# Supplementary Note: Sequence Swaps in a Minibinder Against an Actinomycete Cyclase Domain

Target, adenylate/guanylate cyclase domain-containing protein (Actinomycetes bacterium): MLDTLGDAKWKRLLARHDELLRERIAEHGGEVVKKTGDGFFASFENPKAAIDAAVAIQRALSEEIVAPDVRIGVHTGEAFRTGAEGADYGGQDVHVAARVGAIAGAAEILVSTKTLADVGAAFRLSEPREEALRGIAQPVDVVSVYWD

Starting minibinder, 79 residues: MIAIIVNGDGGGSIYFRVFFLYVSMVDVEEFRELRREADEDGNEEEFLEELRERREERRRERRRNRERYSKRRRRRRRQ

Backbone model:
């Protein structure tokens, strides 16, 4: 019984987390491509929308008392539709995006500088840093986007 | 979205310019364990207080990082 109660609270926390993320993604015109275990992979039609969604996610979670920190990566690239009914994306830039997300720190929004080429002035940014990403031939320049 | 058609060996694919967002939880197993321990101990208030403290510490760190960024920009412009 006690283990069942603990699982129920955990499941409610995950459901609220899932809803918060999905809502912020949708509000900024994003599409959830797939759930990736404890997170999401989403696509957007413009870079400001993607970064605005990331900011909104971090801000919403920062106001939740019972919420884990999240890491967020944002990357721009060329991809093709794949998978059942074209529901997924393929291509090298999909892998770059995943790697940028994986190296982001707690509560960090890490963005490739390629993504910021036309929109960087709208955001407060860290100094750029170069990252060698596993499985990616060329290093990628990234910056953090400050959101609070 | 911009569609780009790329022909390869035996056919072409339609490529799109896409802006990707990946988000994932940090230290999810540690967070789950904290939740479970609070449930076992019946000590919800200590759990909430620990989470508030973690949130405040991260908020302070983000503010310090922002201040370091602002100072570096001012120095560069003055040089």
């Amino acid at each position: 019984m006690l283990d069942t109660l603990g699982d129920a609270k955990w499941k409610r926390l995950l459901a609220r987390h899932d809803e918060l993320l999905r809502e912020r993604i949708a509000e900024h015109g994003g599409e959830v491509v797939k759930k990736t275990g404890d997170g999401f992979f989403a696509s957007f039609e413009n870079p400001k929308a993607a970064i605005d969604a990331a900011v909104a996610i971090q801000r919403a979670l920062s106001e939740e008392i019972v919420a884990p920190d999240v890491r967020i990566g944002v990357h721009t690239g060329e991809a093709f539709r794949t998978g059942a009914e074209g529901a997924d994306y393929g291509g090298q830039d999909v892998h770059v995006a995943a790697r940028v997300g994986a190296i982001a720190g707690a509560a960090e929004i890490l963005v490739s500088t390629k993504t910021l080429a036309d929109v960087g002035a709208a955001f407060r940014l860290s100094e750029p840093r170069e990252e060698a990403l596993r499985g990616i031939a060329q290093p990628v320049d990234v910056v953090s986007v400050y959101w609070d | 979205m911009i569609a780009i058609i790329v022909n390869g060996d035996g056919g072409g694919s339609i490529y799109f310019r896409v802006f990707f967002l990946y988000v994932s939880m940090v230290d999810v197993e540690e967070f789950r364990e904290l939740r479970r321990e609070a449930d076992e101990d019946g000590n919800e208030e200590e759990f909430l207080e620990e989470l508030r403290e973690r949130r405040e510490e991260r908020r302070r760190e983000r503010r310090r990082n922002r201040e370091r960024y602002s100072k570096r920009r001012r120095r560069r412009r003055r040089q």

## Site and starting design

The site combines two target strands (Phe40 to Phe44 and Val70 to Arg81), flanking helices that include Trp10, Leu13, Val94 and Ala97, and a loop from Glu64 to Asp69. Charged residues, among them Glu108, Glu127 and Asp148, line the rim. The binder offers one strand (residues 16 to 25), whose backbone hydrogen-bonds to both target strands, followed by two helices. Every structure and every effect on binding described here was computed; none was measured.

Each candidate was compared with the current lead, which was replaced only when a candidate scored better.

## 1. F20M and D39E

This candidate paired F20M, on the binder's strand, with D39E, on its first helix. The pair is predicted to be tolerated, with no real change, and the lead stayed as it was. Phe20 had lain against target Phe41, Ser43, Ala79, Tyr89, Val94 and Ala97; Met20 kept Phe41, Val94 and Ala97 and the backbone bond to His75. Glu39 preserved the salt bridge to target Lys9. Both swaps conserved character, apolar for apolar and acid for acid, which probably explains the small effect.

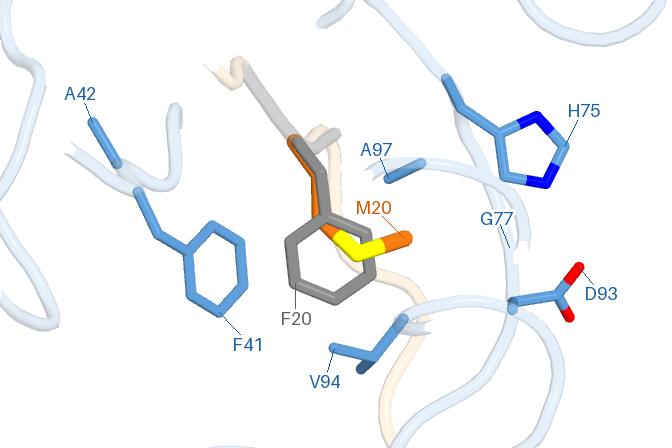
Close-up of F20M near target Phe41, His75, Val94 and Ala97, with the old side chain gray, the new one orange and target residues blue. Each close-up shows one of several predicted models, with close polar atoms joined by dashes; a bond that most other predictions lack is treated as absent in the text.

## 2. R66Y and R76K

Here R66Y, on the second helix, was joined by R76K, near the C-terminus. The calculation separated the candidate from the current lead by almost nothing, so neither swap was kept. Arg66 had hydrogen-bonded to the backbone of target Asp148 while sitting near the like-charged Arg124; Tyr66 rested on Arg124 and Tyr146 instead. Lys76 lost the salt bridge to Glu127. Relief from the Arg66–Arg124 repulsion may have offset that loss.

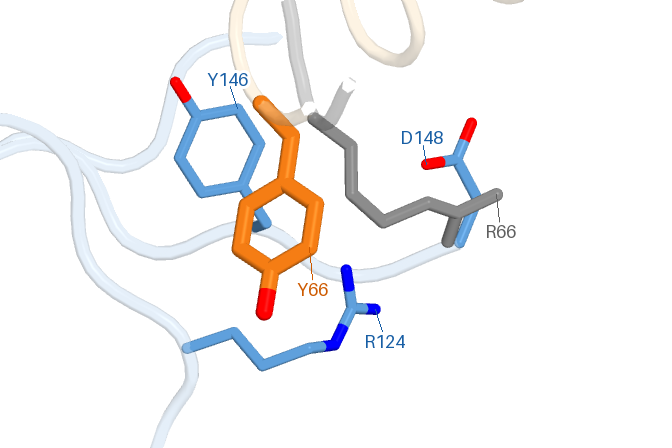
Close-up of R66Y beside target Arg124, Tyr146 and Asp148.

## 3. V28D and F47R

V28D fell on the first helix and F47R on the second. Together they are predicted to be damaging, and the lead was unchanged. Val28 had touched target Trp10, and Phe47 had touched Val66; neither replacement held a steady contact. The likely reason is that charged side chains are poorly suited to these apolar spots, though the two swaps were not separated.

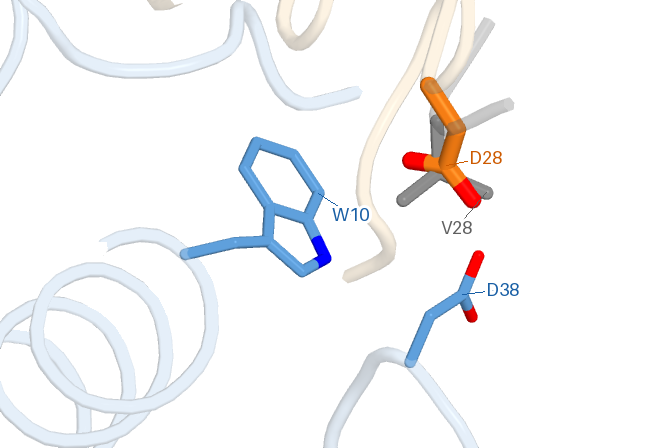
Close-up of V28D near target Trp10 and Asp38.

## 4. I2K, V18T, F19A and R58H

Four swaps came together: I2K in the N-terminal loop, V18T and F19A on the strand, and R58H on the second helix. Predicted binding is stronger, and all four passed into the new lead. Thr18 kept its backbone bond to target Gly77 and its contact with Tyr89. Ala19 kept Phe44 and Pro47 but gave up Glu45, Asn46 and Thr76. His58 exchanged a salt bridge with Asp69 for a hydrogen bond and also met Ala106. Residue 2 had no steady contact either way. The contacts do not explain the gain, nor show which swap supplied it.

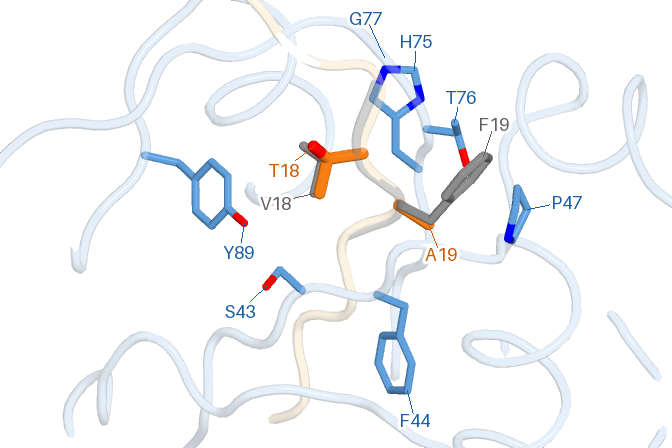
Close-up of F19A and V18T around target Phe44, Pro47, Gly77 and Tyr89.

## 5. F16L, T18V, L48A and R55E

F16L and T18V altered the strand, while L48A and R55E altered the second helix. The candidate scores below the current lead in the calculation, and none of its swaps was retained. Leu16 and Val18 kept their backbone bonds to target Ala79 and Gly77, and Val18 regained Ser43. Ala48 remained only near Val66. Arg55 had hydrogen-bonded to the backbone of Leu61, Ser62, Glu64 and Ile65; Glu55 made none of those bonds and sat close to Asp69. Repulsion between those two acids is a plausible cost.

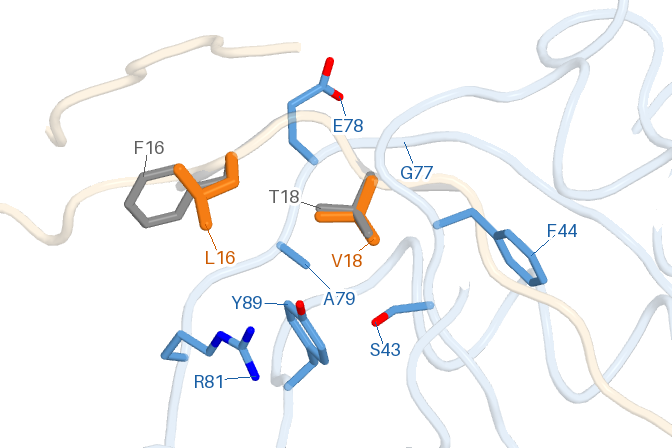
Close-up of T18V and F16L near target Ser43, Gly77, Ala79 and Tyr89.

## 6. A19M, F47L, R55V and R73L

This set placed A19M on the strand, F47L and R55V on the second helix, and R73L in the C-terminal tail. It is strongly disfavored by the calculation, and the lead stood. Met19 spread over target Glu45, Asn46 and Thr76 as well as Phe44 and Pro47. Leu47 lost Val66, Val55 lost the hydrogen bonds to the 61–65 backbone, and Leu73 lost a salt bridge to Glu127. Replacing two arginines with apolar residues removed polar partners, a likely contributor to the large drop.

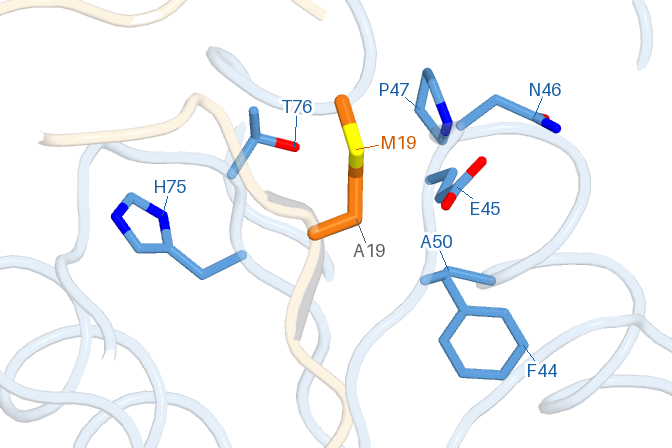
Close-up of A19M near target Phe44, Glu45, Asn46, Pro47 and Thr76.

## 7. F20M and N65R

F20M returned, this time with N65R on the second helix. The pair is predicted to be advantageous, and both swaps entered the lead. Met20 kept target Phe41, Val94 and Ala97, gaining Gly77 and Asp93 while losing Ser43, Ala79 and Tyr89. Asn65 had no steady contact, whereas Arg65 formed a salt bridge with Glu108. Since F20M had changed little alongside D39E, the new charge pair is the likelier source of the gain, though it was not tested alone.

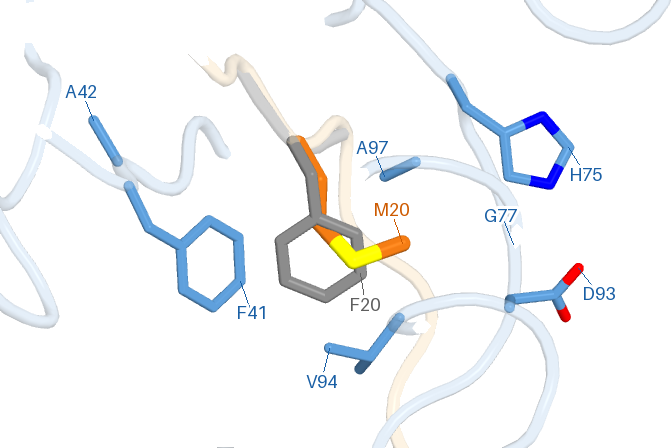
Close-up of F20M near target Phe41, His75, Asp93, Val94 and Ala97.

## 8. D39Y and R55H

D39Y changed the first helix and R55H the second. Predicted binding is weaker, so the lead kept Asp39 and Arg55. Tyr39 reached target Leu5 and Gly6 as well as Lys9, but brought no negative charge to that lysine. His55 hydrogen-bonded to Asp69 and the backbone of Ala67, giving up the backbone of Leu61, Ser62 and Glu64. Losing the acid beside Lys9 may have hurt, but the swap at 55 is an equally possible cause.

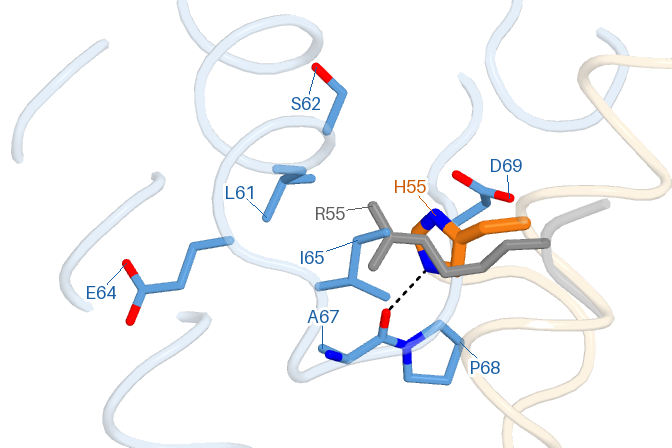
Close-up of R55H near target Leu61, Ser62, Glu64, Ala67 and Asp69.

## 9. M20F and V23I

M20F reversed an earlier strand swap, and V23I enlarged a neighbor on the same strand. The result was level with the current lead by calculation, which therefore kept Met20 and Val23. Phe20 recovered target Ser43, Ala79 and Tyr89 but lost Gly77 and Asp93. Ile23 kept Phe40, Val70 and Ile72 and added Ile57. This apolar site probably accepts either side chain at position 20.

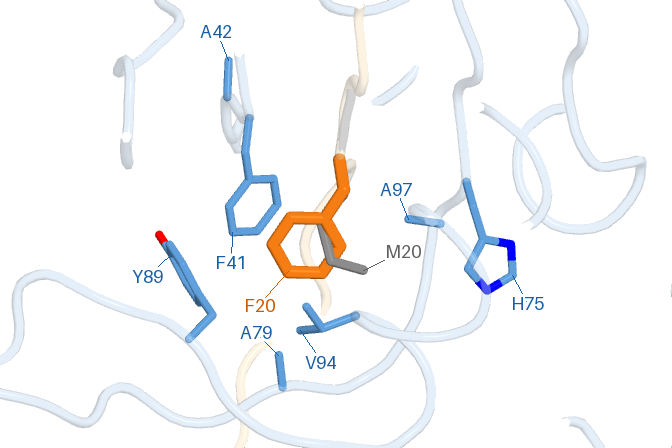
Close-up of M20F near target Phe41, Ala79, Tyr89, Val94 and Ala97.

## 10. R55L and Y69F

Both R55L and Y69F fell on the second helix. Together they are predicted to be severely damaging, and neither was adopted. Leu55 touched target Ala67 but lost the hydrogen bonds to the backbone of Leu61, Ser62 and Glu64. Phe69 lost Tyr69's contact with Arg129. Leucine's side chain cannot hydrogen-bond, which likely accounts for part of the fall.

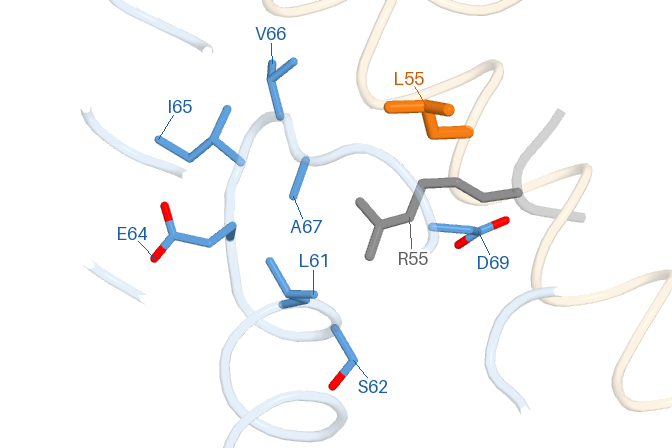
Close-up of R55L near target Leu61, Ser62, Glu64 and Ala67.

## 11. Y15M, A19W, S24Q and R32V

Y15M sat just before the strand, A19W and S24Q within it, and R32V on the first helix. The candidate scores below the current lead in the calculation, leaving that lead in place. Met15 retained target Glu78, Ala79 and Phe80, and Val32 retained Trp10. Gln24 added a side-chain hydrogen bond to Arg71. Trp19 covered Glu45, Asn46 and Thr76 besides Phe44 and Pro47, and hydrogen-bonded to Thr76. These added contacts do not explain the weaker prediction.

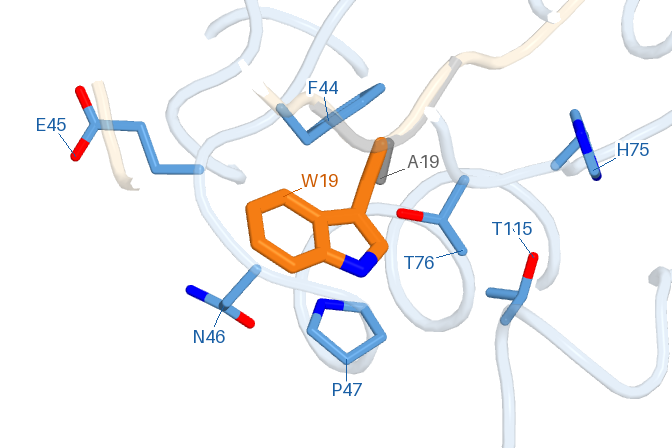
Close-up of A19W near target Phe44, Glu45, Asn46, Pro47 and Thr76.

## 12. Y22L and K71P

Y22L changed the strand, and K71P the loop after the second helix. The combination is favored by the calculation, and both swaps joined the lead. Leu22 kept target Phe41, Ala97 and the backbone bond to Gly73, losing only Ala98. Lys71 had no steady contact; Pro71 came near Glu127, and neighboring Tyr69 gained a backbone bond to that residue. A purely apolar side chain may suit the Phe41–Ala97 patch better, but proline's share is unknown.

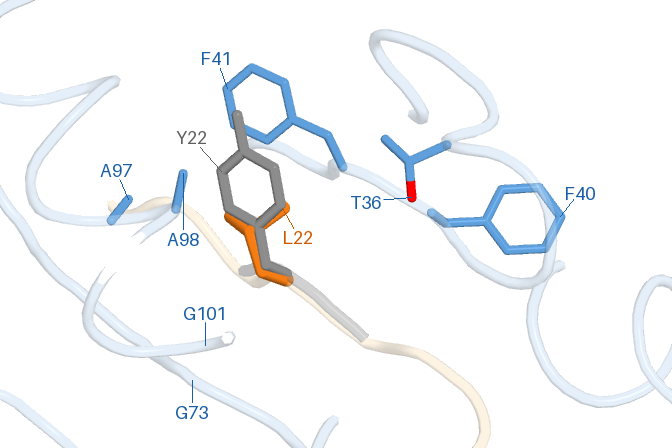
Close-up of Y22L near target Phe41, Gly73, Ala97 and Ala98.

## 13. Y15R, A19M, M25Y and Y69K

Y15R preceded the strand, A19M and M25Y lay on it, and Y69K was on the second helix. As a group they are predicted to be damaging, and the lead did not change. Arg15 kept target Phe80 but lost Glu78 and Ala79. Met19 again spread to Glu45, Asn46 and Thr76. Tyr25 kept Leu14, His17 and Pro68 and added hydrogen bonds to Asp18. Lys69 lost the backbone bond to Glu127 and sat near Arg129, where like charges may have contributed to the loss.

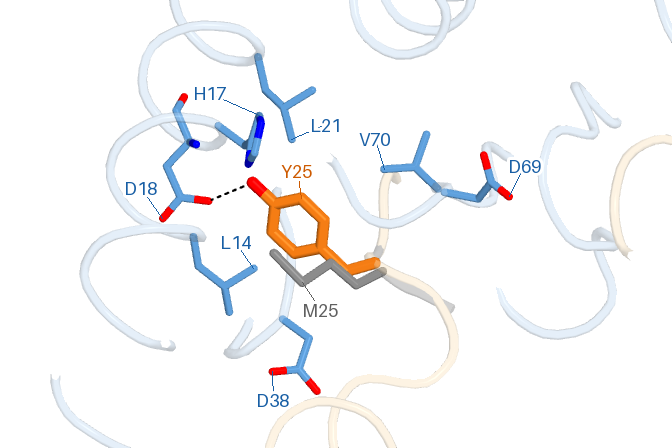
Close-up of M25Y near target Leu14, His17, Asp18, Leu21 and Asp38.

## 14. E44D and R62E

E44D and R62E both altered the second helix. The calculation treats the pair as neutral, and the lead kept Glu44 and Arg62. Asp44 formed a salt bridge with target Lys9. Glu62 lost Ala107, Trp147 and the salt bridge to Asp148, leaving two acids close together. The new charge pair may have compensated for the lost one.

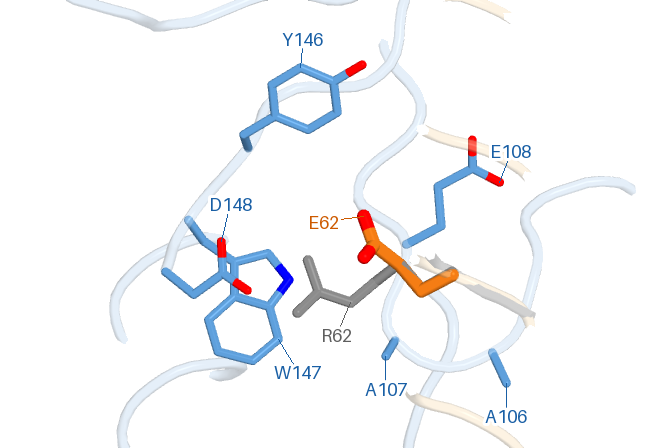
Close-up of R62E near target Ala107, Trp147 and Asp148.

## 15. G10P and V23I

G10P changed the N-terminal loop, while V23I returned on the strand. Predicted binding is essentially unchanged, and neither swap was carried forward. Residue 10 had no steady target contact before or after. Ile23 kept Phe40, Val70, Ile72 and the backbone bond to Phe40, again adding Ile57. Valine and isoleucine are similar in size and polarity, consistent with the flat result.

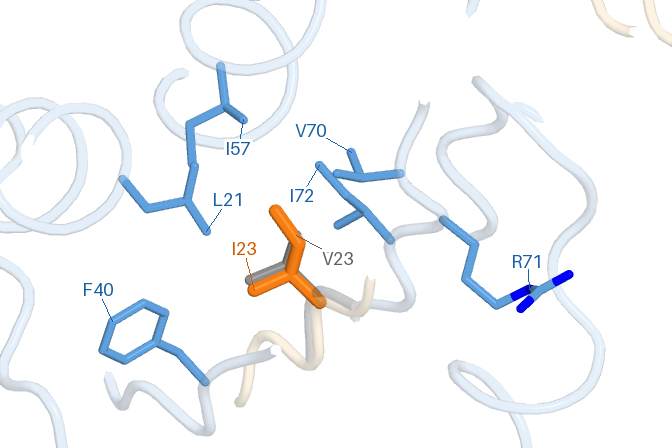
Close-up of V23I near target Phe40, Ile57, Val70 and Ile72.

## 16. S13Y, T18N, R36S and R65S

S13Y lay before the strand, T18N on it, R36S on the first helix and R65S on the second. Predicted binding is weaker, and the lead remained in place. Tyr13 still met target Phe80, and Ser36 gained a hydrogen bond to Asp3. Asn18 kept Ser43 and the backbone bond to Gly77 but lost Tyr89. Ser65 lost Gly105, Ala106 and the salt bridge to Glu108. Serine is short and uncharged, so it could not replace that charge pair, a probable part of the cost.

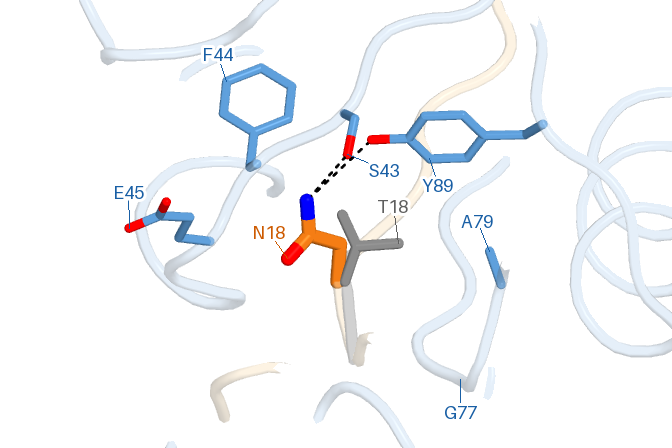
Close-up of T18N near target Ser43, Phe44, Glu45, Gly77 and Tyr89.

## The overall best design

The best design is the lead established by Y22L and K71P, which also carries I2K, V18T, F19A, R58H, F20M and N65R. It is predicted to bind far more strongly than the starting design.

Final minibinder: MKAIIVNGDGGGSIYFRTAMLLVSMVDVEEFRELRREADEDGNEEEFLEELRERREEHRRERRRRRERYSPRRRRRRRQ

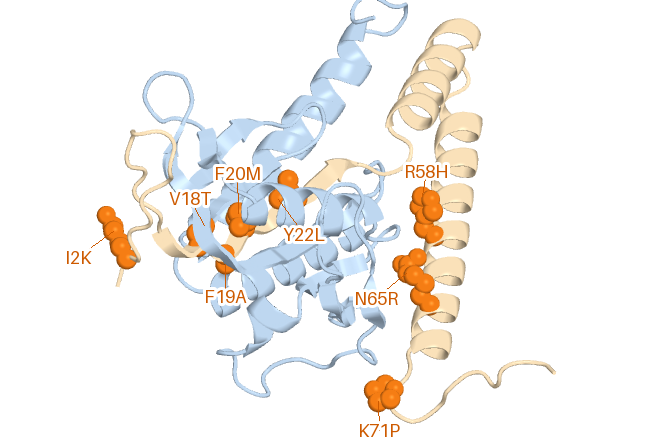
The whole final complex, with the target pale blue, the binder pale orange and the side chains that differ from the start shown as orange spheres.

## What this target wants from a binder

The predictions favor a binder strand, residues 16 to 25, that hydrogen-bonds through its backbone to both target strands. Its side chains should be chosen by position. Position 20 accepts Met or Phe against Phe41, Val94 and Ala97, and position 23 accepts Val or Ile. Leu22 arrived in a favored pair. At position 19, small Ala came with a gain, while Met and Trp appeared only in weaker candidates, despite touching more of the target. Thr18 also arrived with a gain, and Val and Asn there fared worse in company.

On the helices, Arg55 is the most consistent preference: Glu, Val, His and Leu all came in weaker candidates, and all lost its hydrogen bonds to the 61–64 backbone. Arg65, facing Glu108, arrived with a gain, and its loss coincided with a decline. An acid at position 39 suits Lys9, and Tyr69 is best left alone. Apolar residues look preferable at positions 28 and 47, near Trp10 and Val66, although F47L also sat in a poor group.

The main things to avoid are charges at those apolar spots, acids near Asp69, and bulk at position 19. Arg62 and Arg66 seem more negotiable, since their swaps changed little. Most swaps were tested in groups, so these remain computed preferences, not established rules.